The starting design is a 119-residue nanobody (VHH) against a DUF3828 domain-containing protein from Bacteroidota.

Target sequence: MKNLYLITLILIAFSCNDKKEEKDFNENDKLIIENKKEPKTENVLSEEKTKIQLEDTTSKTYVALKFINDYVANSNKMKEQIGIIEWVNSNQDVSQEFKGELTKMIGDAYESEPEYGLGFDPIFDAQDYPDDGFKLAEFDSISNYLTVEAKTWKGFVIKMKIKEVNNKWLVDGCGVINIPKNKQAQR

Starting nanobody: QVQLVESGGGLVQPGGSLRLSCAASGSILSIFGIGWYRQAPGEQRESVASMYSEGYTKYADSVKGRFTISRDNAKNTVALQMNSLKPEDTAVYYCHAFDVDTRSAERYWGQGTQVTVSS

Computed backbone of the complex, before any changes:
């Protein structure tokens, strides 16, 4: 199931080495953005550069999409779900800074509000969530922030942040965790 | 289910030290937070020291620098080393543990151990 989702994500970002290059929205040209009017020889270089950029974006953002969609899958288990602390702390694709901030946030919340704690899920930044998952909406490759959006819940978005540690991309922020307040999704 | 049993309370002079210990009957390795609360007569129960996963520890301002929380995972115990004790530290001290997720918390309390700081 996750492999199919991963394949679908890659296919959504563009499938086929072929589909990502259609000049309209067909096989390949959807992803060639702001392409200037170049000589024909530079069209070959432009297509190769676009493919490299797509592969780079896909490899970077994969960890974020896996994280959020695996968290949806865990949440869908209802009473059999693994609690957020254990789930996050056992995840190998999450930065130590993410783990530490989540622990502090939840601990401080229960110290302040013993009965209720935070009162919402800090990963989803909400009390409810899209149970059919998320897809990539936007990625800023300079700042490594991205937005994921629900597949069917119109307008439900989550801001995420990734970073590279020891040649591995990790989730460093999601929802309200390690995301500046002014970048968090509007609710 | 986690059962908690405190020990180490007693009478001590101002400036003295005590070490409280809390033994847990279940695994505390999977518990989100464990620590100590105290309650003096006529006062609200207050958090004294807490230890969370990922090494986050928190102390009440009134005990910082004097109290130290520590955990022995092999013995499944949590300790509170209390130094430079003052009369205002007099209270019943409770071991407290809780496990949480985004939807609920399960809380566990010991029966308490009396600490009295008096000359």
């Amino acid at each position: 199931m996750k492999n199919l989702y991963l394949i679908t994500l890659i296919l959504i970002a563009f499938s086929c080495n072929d589909k990502k290059e259609e000049k309209d929205f067909n096989e390949n040209d959807k992803l060639i953005i702001e392409n200037k009017k170049e000589p024909k020889t530079e069209n070959v270089l432009s297509e190769e550069k676009t493919k490299i950029q797509l592969e780079d974006t896909t490899s970077k953002t994969y960890v974020a999409l896996k994280f959020i969609n695996d968290y949806v899958a865990n949440s869908n288990k209802m009473k059999e779900q693994i609690g957020i602390i254990e789930w996050v702390n056992s995840n190998q694709d999450v930065s130590q800074e993410f783990k530490g901030e989540l622990t502090k946030m939840i601990g401080d919340a229960y110290e302040s509000e013993p009965e209720y704690g935070l009162g919402f899920d800090p990963i989803f930044d909400a009390q409810d969530y899209p149970d059919d998952g998320f897809k990539l909406a936007e990625f800023d490759s300079i700042s490594n922030y991205l937005t994921v959006e629900a597949k069917t819940w119109k307008g439900f978005v989550i801001k995420m942040k990734i970073k590279e540690v020891n040649n591995k991309w990790l989730v460093d922020g999601c929802g309200v965790i390690n995301i500046p307040k002014n970048k968090q999704a509007q609710r | 289910q986690v059962q908690l049993v405190e020990s180490g309370g007693g009478l001590v002079q101002p400036g003295g030290s005590l070490r409280l210990s809390c033994a847990a009957s279940g695994s505390i390795l999977s518990i989100f937070g464990i620590g100590w609360y105290r309650q003096a007569p006529g006062e609200q129960r207050e958090s004294v020291a807490s230890m969370y996963s990922e090494g986050y520890t928190k102390y009440a301002d009134s005990v910082k620098g004097r109290f130290t929380i520590s955990r022995d995972n092999a013995k499944n115990t949590v300790a509170l080393q209390m130094n430079s004790l003052k009369p205002e530290d007099t209270a019943v001290y409770y071991c407290h543990a809780f496990d949480v997720d985004t939807r609920s918390a399960e809380r566990y309390w010991g029966q308490g151990t009396q600490v009295t700081v008096s000359s």

All structures and binding effects described here are computed, and none has been measured. Numbering runs sequentially along each chain, without an antibody numbering scheme.

The nanobody sits against a target helix that carries T103 through E111. F32 of CDR1 rests on this helix and on the target's I85. CDR2 supplies polar contacts: S50 and Y52 hydrogen-bond to the target's E111, while Y56 hydrogen-bonds to its D108 and K58 forms a salt bridge there. In CDR3, F98, V100 and A105 gather around the target's Y110, and R107 reaches its P114. Every swap below is in the nanobody.

## Step 1: R103->G

R103, in CDR3, only grazes the target's M78 and Q81. With glycine here, predicted affinity falls, and no reliable pose emerges. Such faint contacts hardly explain the loss, though glycine may make the loop too flexible.

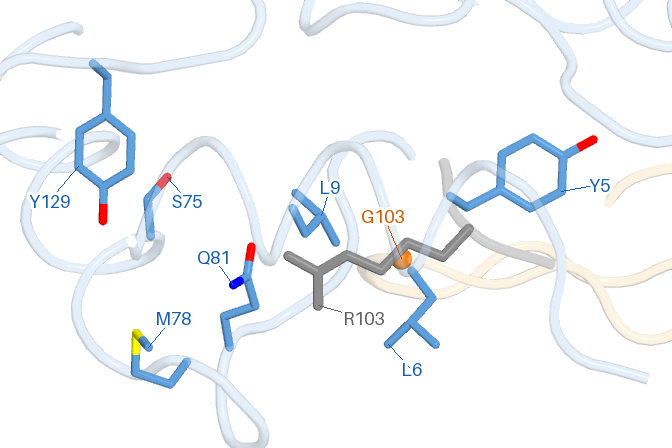
R103->G near the target's M78 and Q81, with the old side chain gray, the new one orange and target residues blue. Here and below, any dashes link polar atoms that lie close in one sampled model; some don't hold up in repeat predictions, and the text doesn't count them.

## Step 2: Y56->V

Y56 of CDR2 lies across the target's T103, K104 and D108, hydrogen-bonding to the last. The modelled interface deteriorates, leaving the nanobody's position uncertain. Valine probably lacks the reach to replace the ring, and it has no hydroxyl to offer D108.

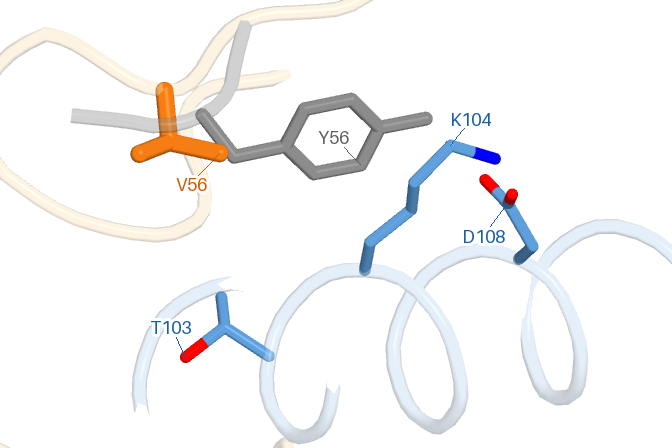
Y56->V laid onto the earlier pose, beside the target's T103, K104 and D108.

## Step 3: S50->D

S50, at the base of CDR2, hydrogen-bonds to the target's E111. Computed binding goes down, again without a trustworthy pose. Aspartate would put a negative charge beside glutamate, so repulsion is a likely cause.

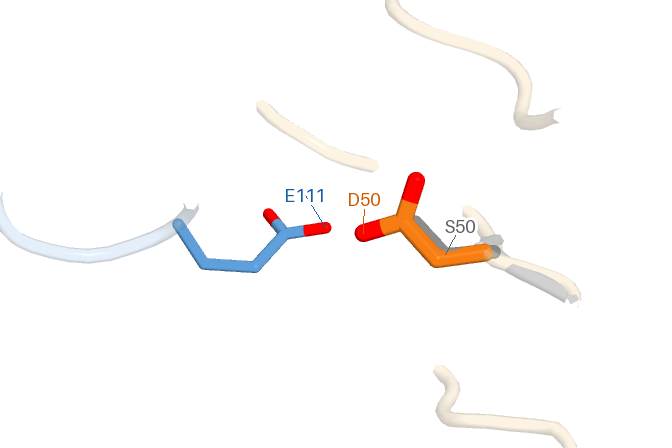
S50->D laid onto the earlier pose, next to the target's E111.

## Step 4: S50->Y/R103->L/A105->R

S50 bonds to the target's E111, R103 brushes M78 and Q81, and A105 sits against Y110. Together the swaps lower predicted affinity, and the complex cannot be placed with confidence. Tyrosine and arginine may crowd sites that held small residues, but no single swap can be blamed.

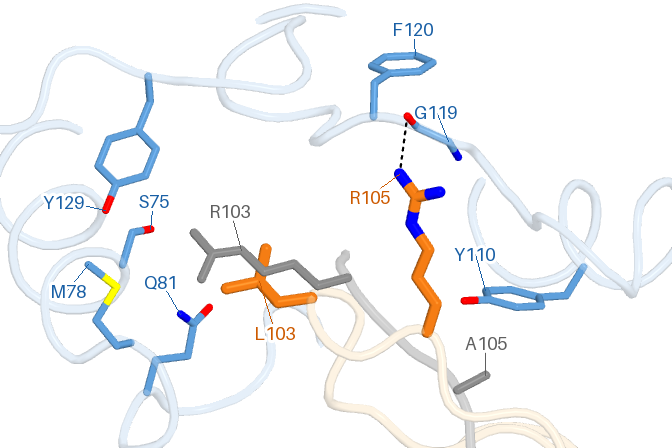
A105->R and R103->L, with target residues including M78, Q81 and Y110.

## Step 5: F32->Y/Y56->W/F98->Y

F32 touches the target's I85, T103, I106 and G107; Y56 covers T103, K104 and D108; and F98 leans on Y110. The modelled interface deteriorates, with no dependable pose to inspect. All the positions stay aromatic, so the added hydroxyls or extra bulk may be the trouble. The starting design remains the best design so far.

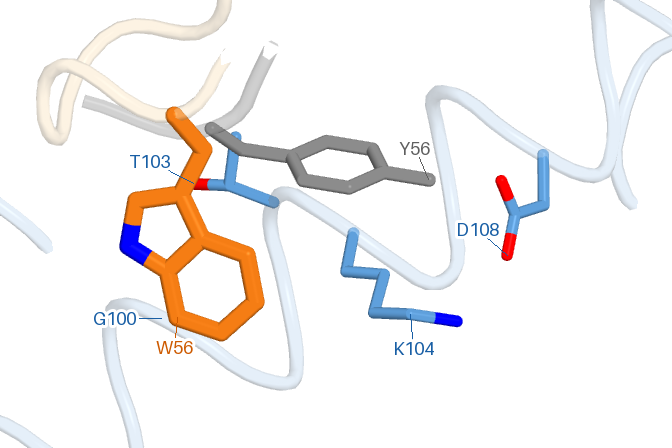
Y56->W among the target's G100, T103, K104 and D108.

## Step 6: R103->W

This step returns to R103 and its marginal contact with the target's M78 and Q81. Predicted affinity rises, and the swap is carried forward.

The pose shifts, and W103 settles against the target's loop residues D121 and Q127. Nanobody Y52 gains a hydrogen bond to the backbone of G107 while losing touch with T103. A broad, rigid ring plausibly gives CDR3 a firmer footing than the flexible arginine did.

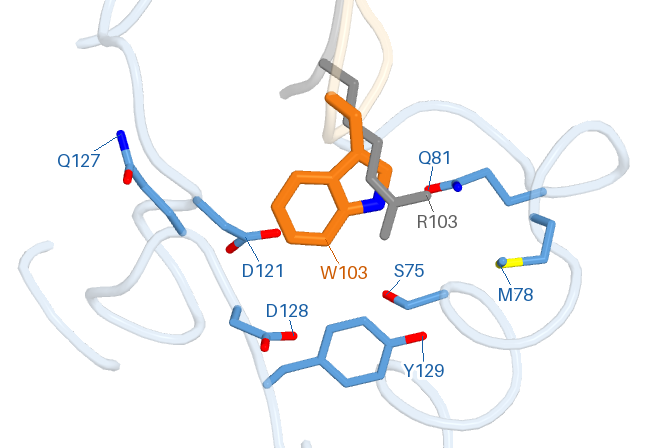
R103->W, with target residues including M78, Q81, D121 and Q127.

## Step 7: R107->H

In the best design so far, R107 of CDR3 contacts the target's Y110, P114 and E115 and hydrogen-bonds to the P114 backbone. Computed binding goes up sharply, and H107 is kept.

Histidine gives up E115 but retains the other interactions. The pose shifts again: nanobody Y52 now meets T103 and K104 and bonds to the backbone of D108, while S47 loses a bond to E111 and E54 leaves K99 and T103. The compact ring may let the nanobody seat better on the helix, so much of the gain could arise away from the swap.

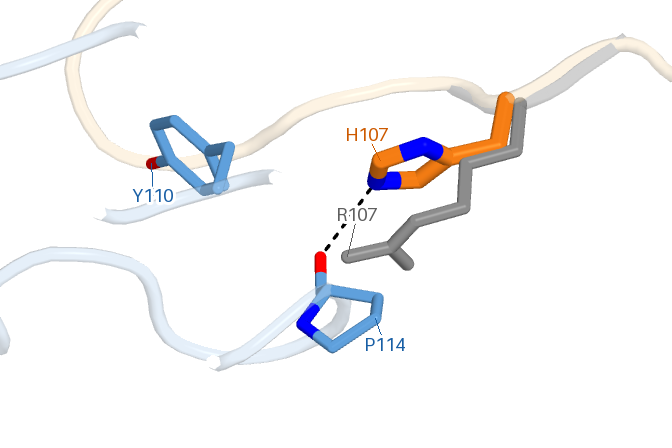
R107->H beside the target's Y110 and P114, with the old binder laid onto the new pose.

## Step 8: I34->M/E54->N/T102->L

I34 of CDR1 has no stable target contact, E54 of CDR2 skims the target's N89 and T103, and T102 of CDR3 touches Q81. The modelled interface improves, and all three swaps join the best design so far.

M34 stays off the target, and N54 rests on T103. L102 nestles against I84, D121 and P122, taking over from W103 both the I84 contact and a backbone hydrogen bond to Y110. W103 adds G119 and F120, while F32 loses I106. Leucine filling a largely hydrophobic patch is an attractive explanation, but its contribution is not isolated.

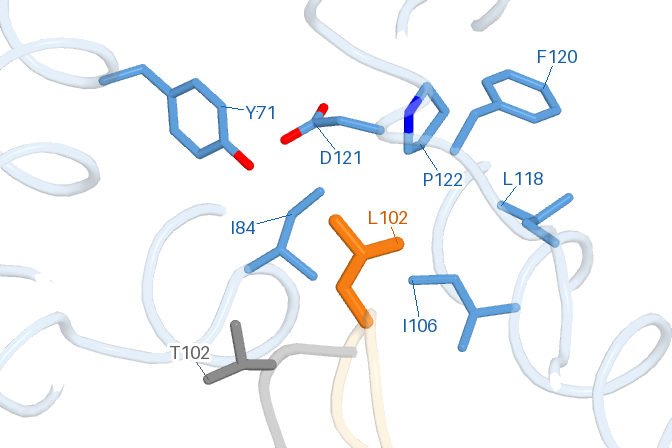
T102->L among target residues including I84, F120, D121 and P122.

## Step 9: F32->Y/Y56->I/W103->Y

At this point F32 contacts the target's I85, T103 and G107, Y56 touches K104, and W103 lies along G119, F120 and D121. Predicted affinity falls steeply.

Y32 trades I85 for E111 and a hydrogen bond to D108, I56 makes no lasting contact, and Y103 only skims the target. Nanobody Y37 and S50 both lose their bonds to E111. New CDR1 contacts through L29 and S30 apparently cannot offset these losses, which cannot be assigned to one swap.

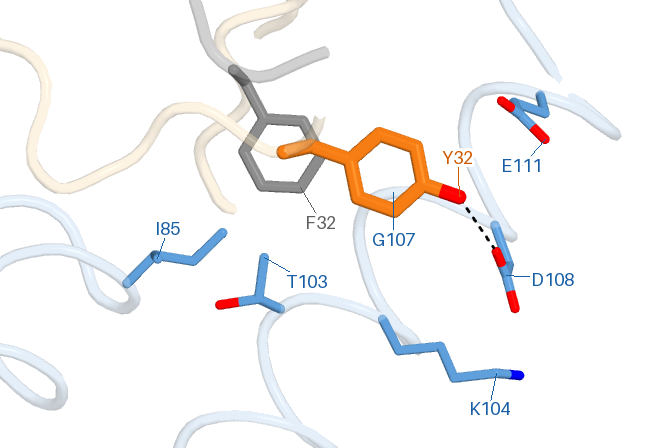
F32->Y, with target residues including I85, G107, D108 and E111.

## Step 10: N54->Y/W103->L/H107->I

N54 rests on the target's T103, W103 spans G119 through D121, and H107 touches Y110 and P114, bonding to the latter's backbone. Computed binding goes down by a wide margin.

Y54 moves to I85 and N89, L103 retains only F120, and I107 keeps P114 without the hydrogen bond. Nanobody Y52 also loses its bonds to D108, although Y56 gains one. Weaker anchoring by both CDR3 and Y52 probably accounts for the combined result.

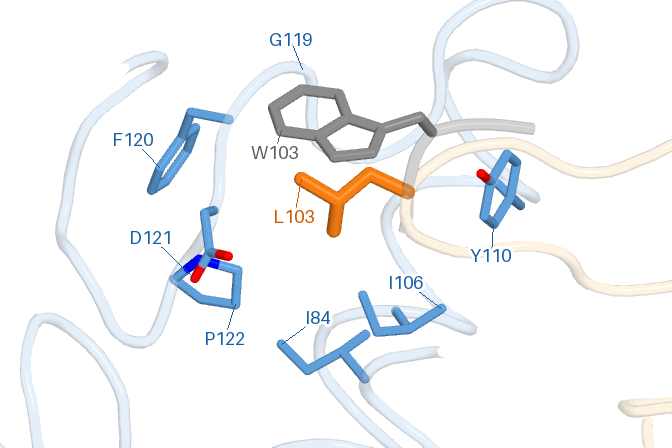
W103->L, with target residues including G119, F120 and D121.

## Step 11: K58->H

K58 of CDR2 forms salt bridges with the target's D108 and E111. The modelled interface deteriorates severely.

H58 is left with only a glancing contact to E111, and nanobody F98 loses G107 and E111. Histidine is shorter than lysine and mostly uncharged at neutral pH, so it is probably a poor partner for this acidic pair.

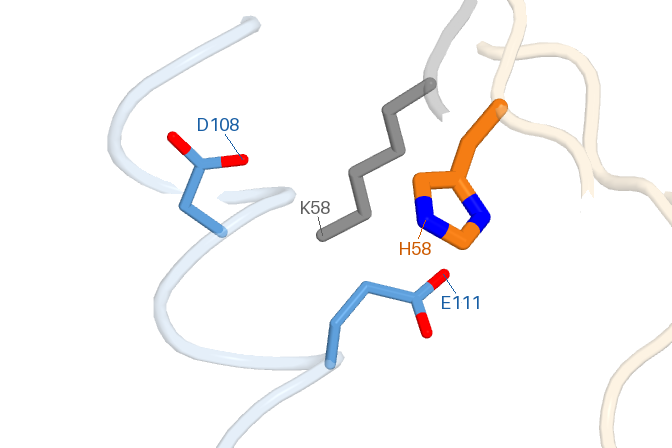
K58->H facing the target's D108 and E111.

## Step 12: F98->M/D101->S/L102->M

In CDR3, F98 contacts the target's G107, Y110 and E111, D101 bonds to the I84 backbone, and L102 sits against I84, D121 and P122. The backbones of D101 and L102 also hydrogen-bond to Y110. Predicted affinity falls.

M102 preserves leucine's contacts, and both backbone bonds to Y110 survive. However, M98 no longer touches Y110, S101 drops the bond to I84, and nanobody Y37 loses its bond to E111. Losing the aromatic ring beside Y110 may matter, though the swaps cannot be separated.

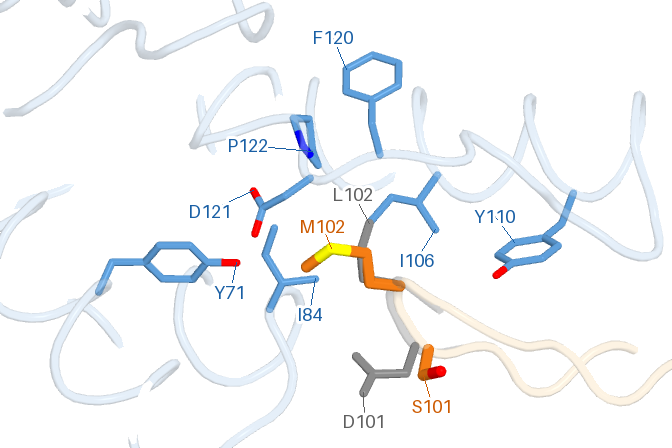
L102->M and D101->S, with target residues including I84, Y110, D121 and P122.

## Step 13: D101->L

D101 hydrogen-bonds to the target's I84 backbone and, through its own backbone, to Y110. Computed binding is essentially unchanged, and the best design so far keeps D101.

L101 has no persistent contact. Its neighbour L102 gains Q81 but loses I84, D121 and the bond to Y110. The contacts do not explain why this costs so little, and the result cautions against treating either residue's interactions as essential.

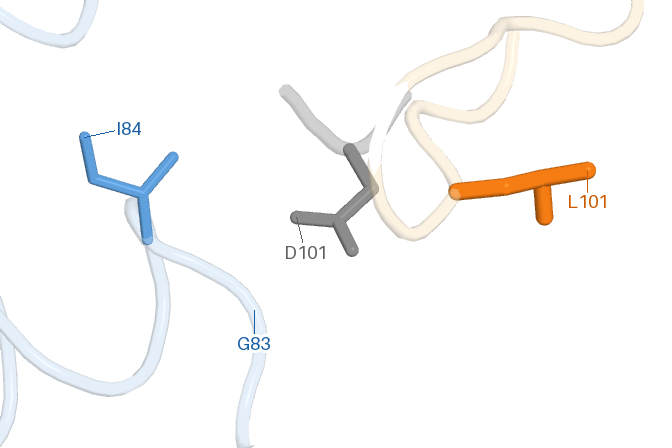
D101->L near the target's G83 and I84.

## Step 14: V100->P

V100 of CDR3 sits against the target's I106 and Y110. With proline, the modelled interface deteriorates.

P100 touches the same residues, but W103 loses D121 and H107 loses Y110. Proline restricts the backbone and removes an amide hydrogen, which may distort the rest of the loop.

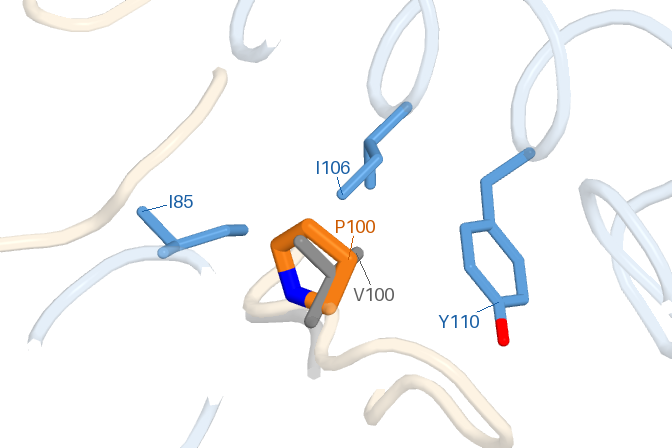
V100->P beside the target's I85, I106 and Y110.

## Step 15: Y52->D/N54->Q/D101->E

Y52 of CDR2 lies along the target's T103, K104, G107, D108 and E111, hydrogen-bonding to both acidic side chains and to the helix backbone. N54 touches T103, and D101 bonds to I84 and Y110. A large fall in predicted affinity follows.

The pose shifts. Q54 meets G100, and E101 bonds to the backbone of I84, I85 and E86, but D52 has no stable contact, and Y37 and S50 let go of E111. Replacing a central ring with an acid beside D108 and E111 is the likeliest cause, although it is not tested alone.

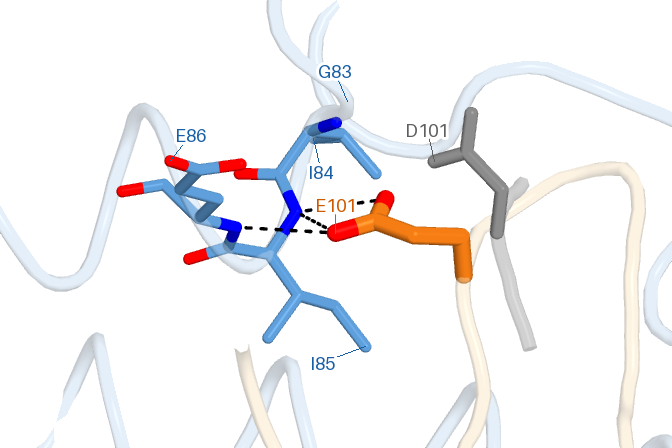
D101->E next to the target's G83, I84, I85 and E86.

## What this target wants

The best design overall comes from step 8 and carries I34->M/E54->N/T102->L/R103->W/R107->H. Its predicted affinity is far above that of the start, and its interface is modelled with confidence.

Final nanobody: QVQLVESGGGLVQPGGSLRLSCAASGSILSIFGMGWYRQAPGEQRESVASMYSNGYTKYADSVKGRFTISRDNAKNTVALQMNSLKPEDTAVYYCHAFDVDLWSAEHYWGQGTQVTVSS

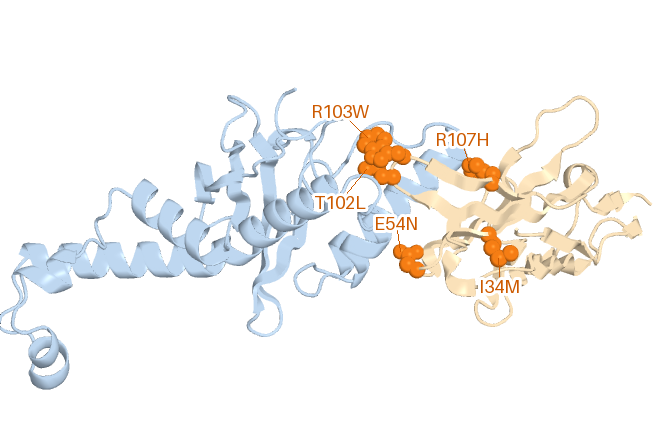
The whole final complex, with the target pale blue, the nanobody pale orange and side chains that differ from the start as orange spheres.

Against the target's acidic D108 and E111, the predictions favor a long, positive side chain at nanobody position 58 and neutral hydrogen-bond donors at Y37, S50 and Y52. Along the same helix they favor keeping the aromatic F32, Y56 and F98, with V100 and the small A105 beside the target's Y110. For F32, Y52, F98 and A105, the evidence comes only from contacts and combined swaps.

On the target's loops, the clearest predicted gains come from tryptophan at nanobody position 103, against G119 through D121, and histidine at 107, against P114. Leucine at 102 suits the patch around I84 and P122, though it arrives with other swaps, and position 101 tolerates leucine in place of aspartate.

The predictions argue against acids facing D108 and E111, removing the charge at 58, valine at 56, proline at 100 and glycine at 103. They also disfavor winning new contacts at the rim while giving up the hydrogen bonds on the central helix.